Interviewer: An arginine on a loop marks this site, alongside a helix bearing tryptophan and phenylalanine. The target is the alkyl hydroperoxide reductase/thiol specific antioxidant/Mal allergen protein from Sphaerobacter.

Its sequence is: MTTTDTKRHAIPGRGDQIDYFTATGSDGETIRTRDYYMRRNLALVFSHGPDCAACRDLLRGLARQYAAARAEDGQVIAVVAGEPAAAEALRHDLDLPFPVVADADLAVHARFGLVEDGAPLAAIFVTDRYGTIYDASVADATHQMMAPEEVPGWLEFVACEC

The starting nanobody is: QVQLQESGGGLVQPGGSLRLSCAASGSLLESSVFGWYRQDPGKGRELVALINQKSKTKYAGSVKGRFTISRDNAKNTVYLEMSSLKPEDTAVYYCNAETRDPRNRFETFWGQGTQVTVSS

In silico complex, binder last:
């Protein structure tokens, strides 16, 4: 009888290690989040489907902040709840400069506890280069969450000069 | 190994001020991220403030503009200056240190806590 495993699908928070994953990007390239271990601080961005207006605004904001995020040795990776073709159309429509994962079956969302009643939740996780979460922001019912303008400051905060 | 000891808690009236101190000892202190957390009975610890090795800071929204975290590396001490205190700031406050050992393992160290009570 397992004694403590019933809670492993909770949304991870500060101090937890991200669940590294490999997925196909919307452009067909392989995305391995483990490739950033010891290399880049990460902002992992989980979105609702590609037609969510608030998520599109969030992603546009992150595109505007991407140069600043990269200046802090950060990387942004978006996980979009949708089919590859829709996710790639979104990437092109918004001119997103960062990798986009299509999560049509919500498998990646689910690994991060971001499925509620069969529907995806939106969230941002900021990690250091070792995958330790320093901030986790989950959208509420009104889509309130970390603003994209805050992401570079968090990536600067977690940058280790060691 | 990092050891942390908080002090400075107490009873204060609403609108008052308090300064918490966290004396740190051990290895890797200059490269550590320090923080203050607080906890009500029966709840998880809530982040209050963080300060990294370059003295950059982050604050919980509920304390922004009222609390200031700082560090004095010469004394190996981390401070939390609390002003405009409210009854909802009542909690046990814990000092925290986060380090990576030479093998890149994330390690977390906690103090024993100090009680802050805001009441008339």
């Amino acid at each position: 009888m397992t004694t403590t495993d019933t809670k492993r699908h909770a949304i991870p928070g500060r101090g937890d290690q991200i669940d590294y994953f490999t997925a196909t990007g919307s452009d067909g390239e392989t995305i391995r989040t483990r490739d950033y271990y010891m290399r880049r601080n990460l902002a992992l961005v989980f979105s609702h489907g590609p037609d969510c207006a608030a998520c599109r605004d969030l992603l546009r904001g992150l595109a505007r902040q991407y140069a600043a995020a990269r200046a802090e040795d950060g990387q942004v990776i978006a996980v979009v709840a949708g089919e590859p073709a829709a996710a790639e159309a979104l990437r092109h429509d918004l001119d997103l400069p960062f990798p986009v994962v299509a999560d049509a079956d919500l498998a990646v969302h689910a690994r991060f506890g971001l499925v509620e009643d069969g529907a995806p939740l939106a969230a941002i996780f900021v990690t250091d280069r070792y995958g330790t979460i320093y901030d986790a922001s989950v959208a509420d019912a009104t889509h309130q969450m970390m603003a994209p303008e805050e992401v570079p400051g968090w990536l600067e905060f977690v940058a280790c000069e060691c | 190994q990092v050891q942390l000891q908080e002090s400075g808690g107490g009873l204060v009236q609403p609108g008052g001020s308090l300064r918490l101190s966290c004396a740190a000892s051990g290895s890797l202190l200059e490269s550590s991220v320090f923080g203050w957390y607080r906890q009500d009975p029966g709840k998880g610890r809530e982040l209050v403030a963080l300060i990294n090795q370059k003295s950059k800071t982050k604050y919980a929204g509920s304390v922004k503009g009222r609390f200031t975290i700082s560090r004095d590396n010469a004394k190996n001490t981390v401070y939390l200056e609390m002003s405009s205190l409210k009854p909802e700031d009542t909690a046990v406050y814990y000092c925290n240190a986060e380090t990576r050992d030479p093998r890149n393992r994330f390690e977390t160290f906690w103090g024993q806590g100090t009680q802050v009570t805001v009441s008339s």

How do they meet?

Designer: All structures and binding effects here are computed predictions, with none measured at the bench. Numbering is sequential along each chain, without an antibody scheme. Target Arg14 pairs with binder Glu98 and hydrogen-bonds to framework Tyr37. CDR2 covers target Trp154 and Phe157, while CDR3 reaches target Asp128, Tyr130 and Thr132. This design is the parent sequence until a candidate improves on it.

Interviewer: What happens with p.Ile51Arg and p.Lys54Gln in the binder's CDR2?

Designer: Predicted affinity falls. Ile51 only grazes target Phe157 and Lys54 has no consistent partner, yet the candidate cannot be placed reliably on the target. The contacts don't explain why.

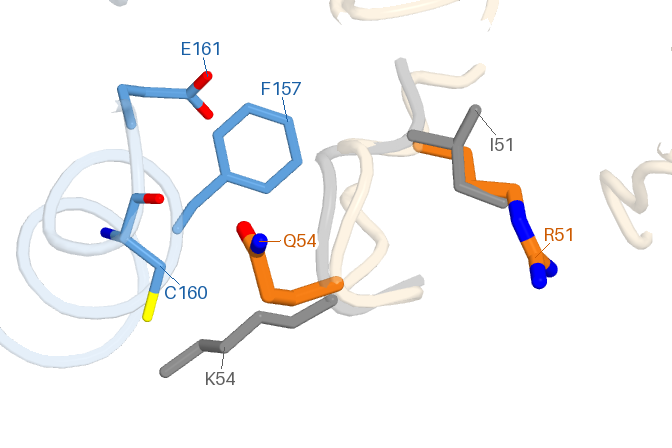
Changes p.Ile51Arg and p.Lys54Gln near target Phe157, Cys160 and Glu161, with old side chains gray, new ones orange and target residues blue. Here and below, any dashes link polar atoms that lie close in one sampled model; only those that persist from model to model count as bonds in the text.

Interviewer: And p.Gln53Arg with p.Lys56Ser, in the same loop?

Designer: Predicted affinity is about level, so the parent sequence stays. Position 53 remains peripheral, and Ser56 gives up the salt bridge to target Glu156, suggesting that bridge contributes little.

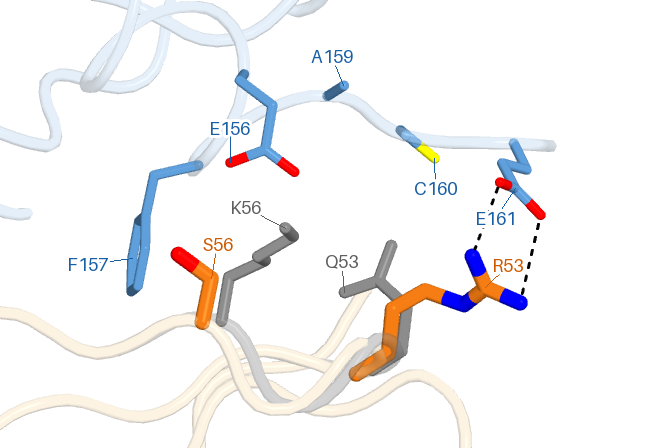
Changes p.Gln53Arg and p.Lys56Ser near target Glu156, Phe157 and Glu161.

Interviewer: What about p.Leu50Asn in CDR2 with p.Asn104Arg in CDR3?

Designer: They bring a predicted gain, and both carry forward. Leu50 rests against target Arg14, Trp154 and Phe157, whereas Asn50 hydrogen-bonds to the arginine and still touches Phe157. Arg104 trades a hydrogen bond to target Tyr130 for contact with target Met38, while staying against the tyrosine. This pair alone cannot tell us which change matters.

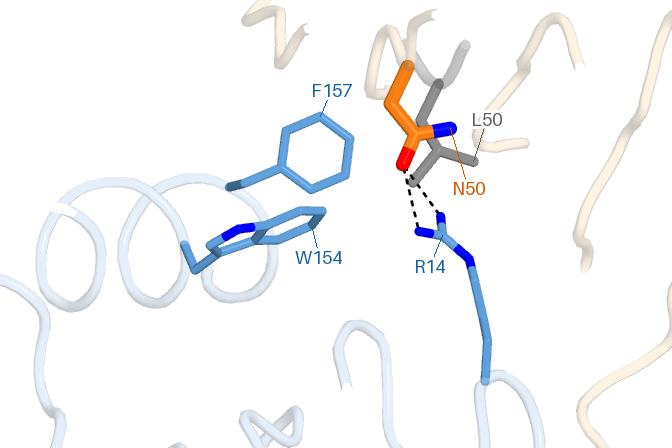
Change p.Leu50Asn beside target Arg14, Trp154 and Phe157.

Interviewer: How do p.Glu98Leu and p.Phe106Ser fare in CDR3?

Designer: This candidate is predicted to bind better and becomes the parent sequence. Leu98 replaces the salt bridge to target Arg14 with packing against that arginine, Thr132 and Tyr134. Ser106 keeps target Thr132 but lets go of Gly15 and Tyr134. Binder Tyr37 and Asn96 add contacts with Arg14, and binder Val33 reaches Tyr134. Broader packing may outweigh the lost charge pair, though neither change is isolated.

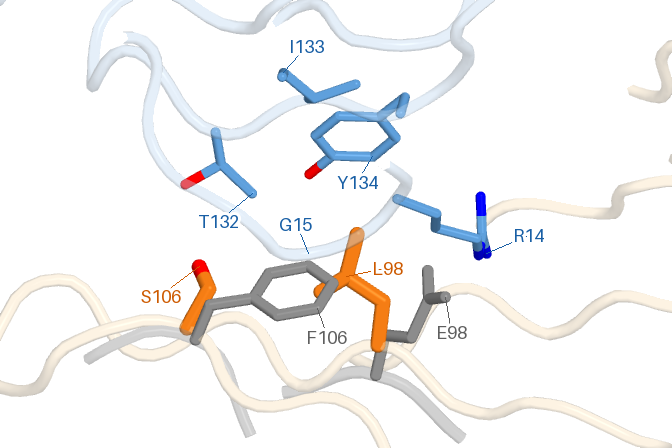
Changes p.Glu98Leu and p.Phe106Ser near target Arg14, Gly15, Thr132 and Tyr134.

Interviewer: And p.Val33Met in CDR1 with p.Lys58Gln in CDR2?

Designer: Predicted affinity falls sharply. Met33 keeps target Tyr134 but loses Phe157. Gln58 holds only target Trp154, dropping Gly153, Phe157 and a salt bridge to Glu150. Both positions thus leave the phenylalanine ring, a plausible cause.

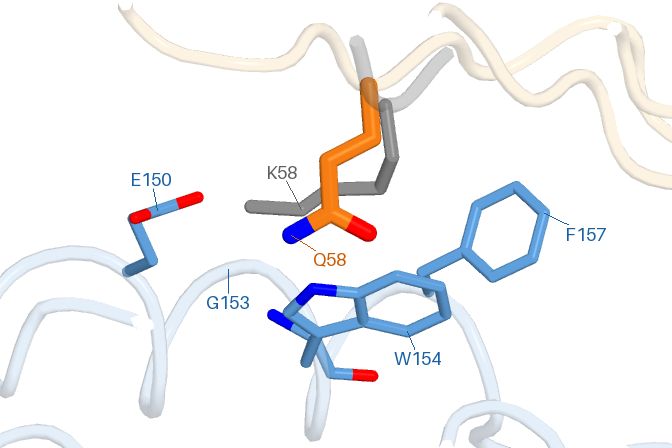
Change p.Lys58Gln near target Glu150, Trp154 and Phe157.

Interviewer: What of p.Val33Thr with p.Ser106Pro?

Designer: The result is a predicted loss. Thr33 still touches target Tyr134 and Phe157, and Pro106 still touches Thr132, though binder Lys64 loses its bridge to target Glu150. A hydroxyl between aromatic rings or a stiffened CDR3 could be responsible.

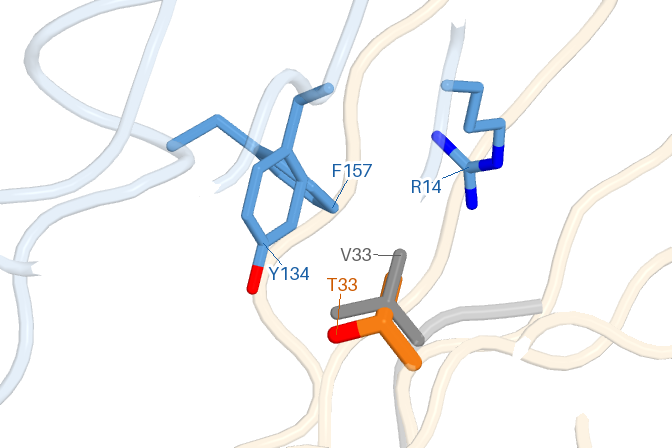
Change p.Val33Thr near target Arg14, Tyr134 and Phe157.

Interviewer: What does p.Ser32Ile do in CDR1?

Designer: It causes a large predicted loss. Ser32 has no lasting target contact, and Ile32 merely brushes target Tyr134, while binder Arg100 shifts its packing from that ring to target Tyr130. The added bulk may disturb neighboring loops, but the contacts hardly explain so large an effect.

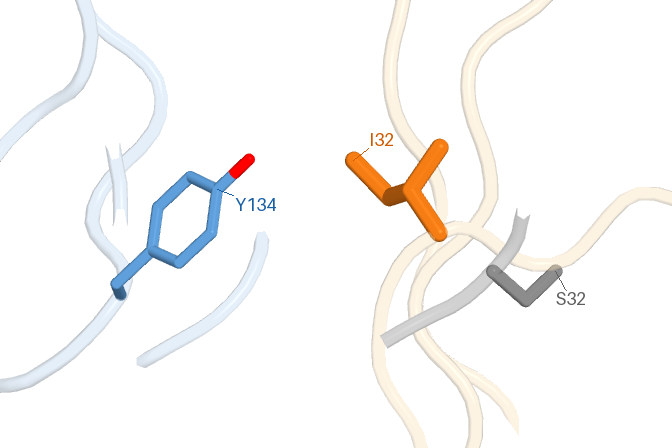
Change p.Ser32Ile beside target Tyr134.

Interviewer: And p.Ser106Leu alone?

Designer: That candidate is predicted to bind worse. Leucine keeps target Thr132 and adds Tyr134, but binder Arg100 loses its hydrogen bond and packing with that tyrosine. The two side chains seem to compete for space.

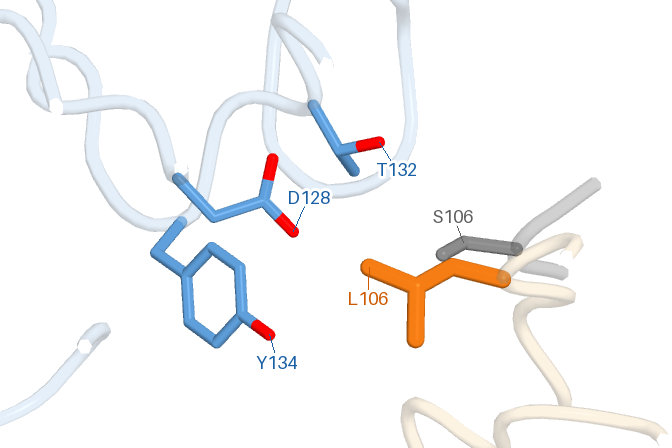
Change p.Ser106Leu near target Asp128, Thr132 and Tyr134.

Interviewer: How about p.Asn50Phe?

Designer: Predicted affinity falls steeply. Asn50 hydrogen-bonds to target Arg14 and lies against Trp154 and Phe157; with phenylalanine, no dependable binding arrangement emerges. The ring is probably too large for that space.

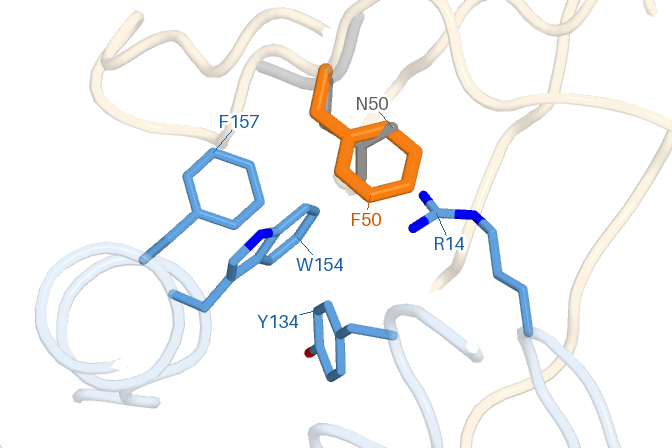
Change p.Asn50Phe near target Arg14, Trp154 and Phe157.

Interviewer: What follows from p.Arg100Lys with p.Arg104His in CDR3?

Designer: Predicted affinity rises, and both enter the parent sequence. Arg100 engages target Tyr134 and the Val158 backbone, whereas Lys100 forms a salt bridge with target Asp128 and a hydrogen bond to Thr132. Arg104 has no steady partner by now, while His104 lies against target Tyr130. An amine beside an acid and a ring beside a ring both make chemical sense, and either may contribute. Binder Ser106 also gains a hydrogen bond to the backbone of target Gly15.

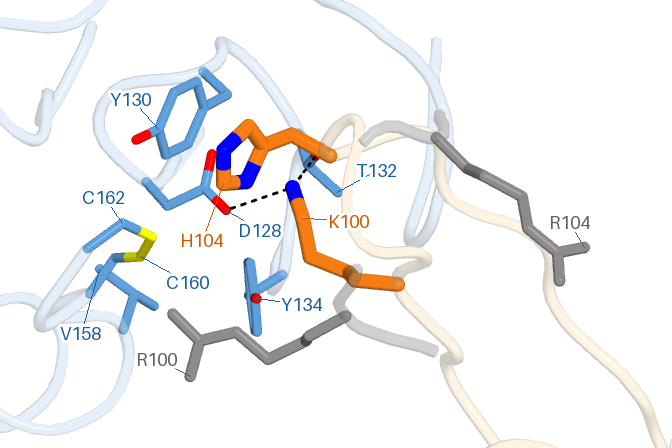
Changes p.Arg100Lys and p.Arg104His near target Asp128, Tyr130, Thr132 and Tyr134.

Interviewer: What does p.Ser106Leu do in this parent sequence?

Designer: Here the predicted loss is large. Leucine touches target Thr132 and Tyr134 but forfeits the Gly15 bond, and binder Lys100 loses its bonds to Asp128 and Thr132. Again, bulk at 106 appears to dislodge residue 100.

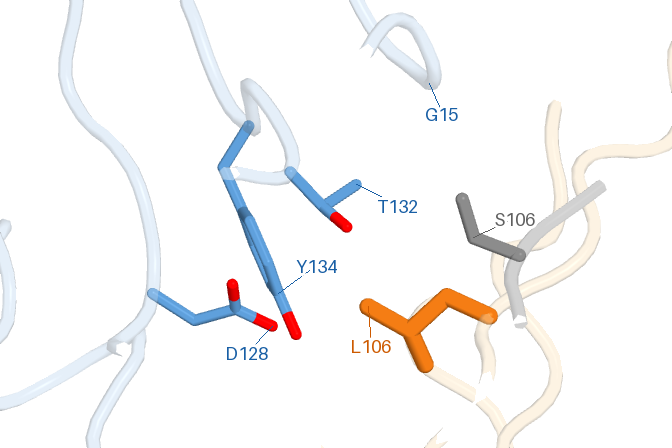
Change p.Ser106Leu near target Gly15, Asp128, Thr132 and Tyr134.

Interviewer: And p.Asn50Leu, restoring the starting residue?

Designer: It is predicted to bind worse. Leucine keeps target Trp154 and Phe157 but cannot hydrogen-bond to Arg14, and binder Lys58 and Lys64 lose their bridges to target Glu150. This isolates position 50 and suggests that a compact hydrogen-bond acceptor suits the arginine.

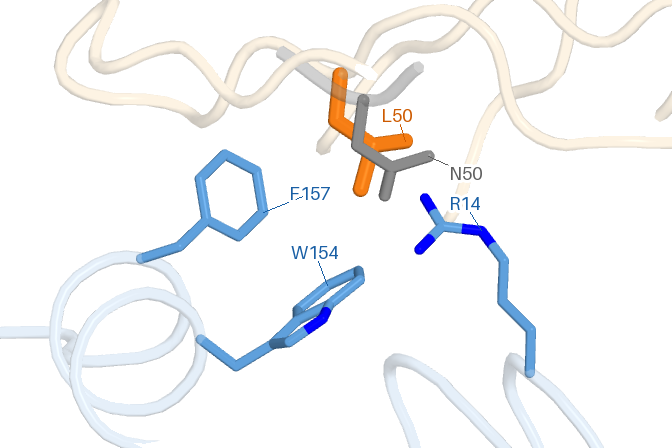
Change p.Asn50Leu beside target Arg14, Trp154 and Phe157.

Interviewer: What about p.Asn52Ala in CDR2 with p.Lys100Asn?

Designer: Together they are predicted to bind far worse. Ala52 still touches target Phe157 but loses the hydrogen bond to its backbone. Asn100 exchanges target Asp128 and Thr132 for a bond to Tyr134, and binder His104 leaves Tyr130. Losing either polar anchor could be costly.

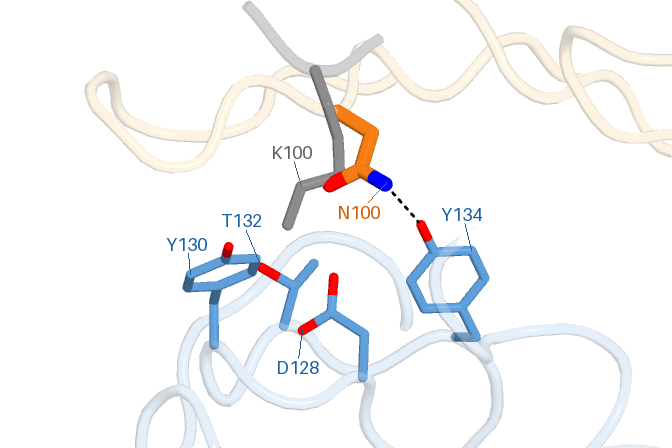
Change p.Lys100Asn near target Asp128, Tyr130, Thr132 and Tyr134.

Interviewer: How does p.Lys56Ile fare?

Designer: Predicted affinity is essentially unchanged, and Lys56 stays. Isoleucine swaps the salt bridge to target Glu156 for contact with Phe157. As with serine here, the bridge looks dispensable.

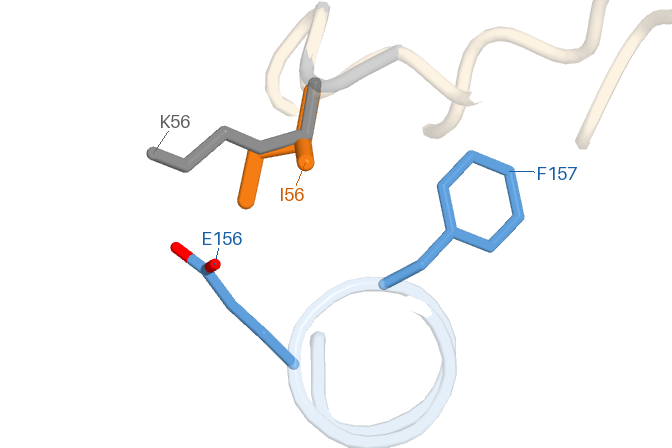
Change p.Lys56Ile beside target Glu156 and Phe157.

Interviewer: And p.Phe34Tyr in CDR1 with p.Lys100Tyr?

Designer: They give a predicted loss. Either ring at 34 only skims target Arg14, while Tyr100 leaves target Asp128 and Thr132 for Cys162. The lost lysine bonds seem the likelier cause, though the changes come together.

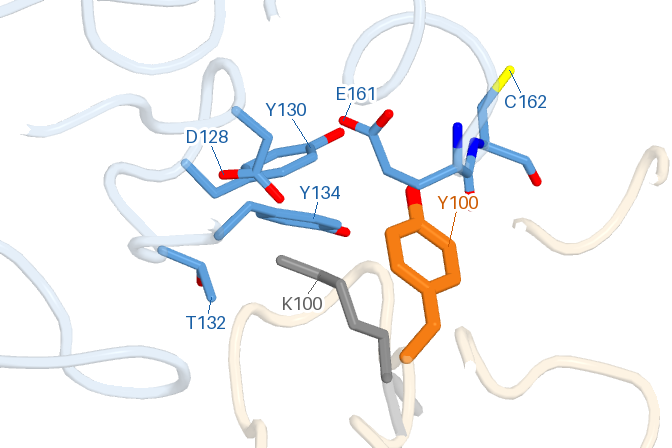
Change p.Lys100Tyr near target Asp128, Thr132 and Cys162.

Interviewer: What happens with p.Lys58Ile?

Designer: Predicted affinity rises, and the change is kept. Isoleucine gives up target Glu150 and Gly153 but stays against Trp154 and Phe157. A branched hydrocarbon probably suits these rings better than a flexible, charged chain, and unlike the earlier glutamine it touches both.

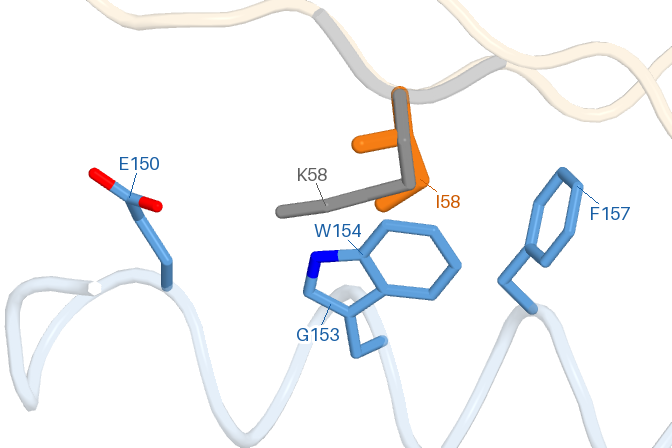
Change p.Lys58Ile near target Glu150, Trp154 and Phe157.

Interviewer: What about p.Phe34Gln with p.Thr108Glu in CDR3?

Designer: Predicted affinity falls. Thr108 already touches target Arg14, and Glu108 adds a salt bridge, while Gln34 loses a faint contact there. However, binder Leu98 and Lys100 lose their contacts with target Thr132, and Ser106 its bond to target Gly15. Either change might be pulling CDR3 out of position.

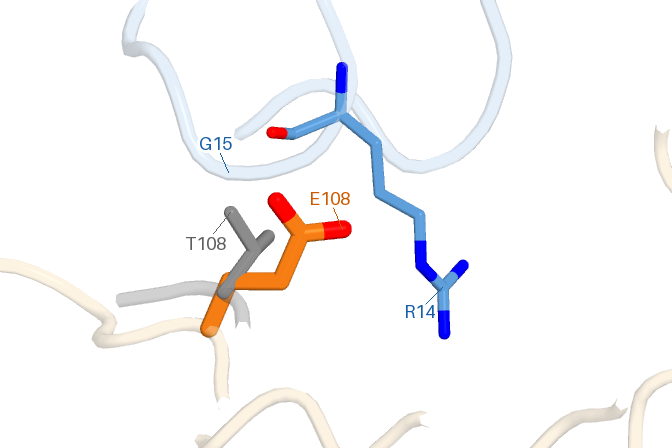
Change p.Thr108Glu beside target Arg14 and Gly15.

Interviewer: Which design comes out best overall?

Designer: The one combining p.Leu50Asn, p.Lys58Ile, p.Glu98Leu, p.Arg100Lys, p.Asn104His and p.Phe106Ser. It is predicted to bind far better than the start, with a confidently modelled interface.

Its sequence is: QVQLQESGGGLVQPGGSLRLSCAASGSLLESSVFGWYRQDPGKGRELVANINQKSKTIYAGSVKGRFTISRDNAKNTVYLEMSSLKPEDTAVYYCNALTKDPRHRSETFWGQGTQVTVSS

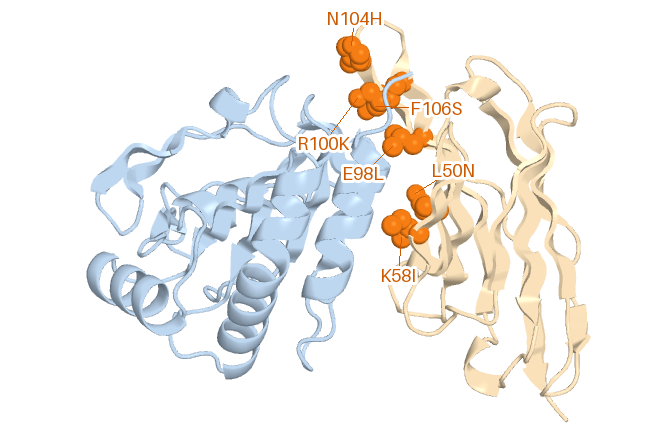
The final complex, with the target pale blue, the binder pale orange and side chains differing from the start as orange spheres.

Interviewer: So what does this target want from a binder?

Designer: The predictions favor surrounding target Arg14 with neutral partners: hydrogen bonds from binder Tyr37, Asn50 and Asn96, and packing from Leu98 and Thr108. For the target's aromatic surface of Tyr134, Trp154 and Phe157, they favor branched hydrophobic side chains at binder positions 33, 58 and 98, with Asn52 holding the Phe157 backbone. In CDR3, they prefer lysine at 100 for target Asp128 and Thr132, histidine at 104 for Tyr130, and a small serine at 106 for the Gly15 backbone.

They disfavor bulk at binder positions 32, 50 and 106, and combinations that strip the bonds made by Asn52 or Lys100. Position 56 is tolerant, and a salt bridge alone is a poor guide: predicted affinity can rise when one gives way to well-fitted packing, and fall when one arrives as neighboring contacts are lost.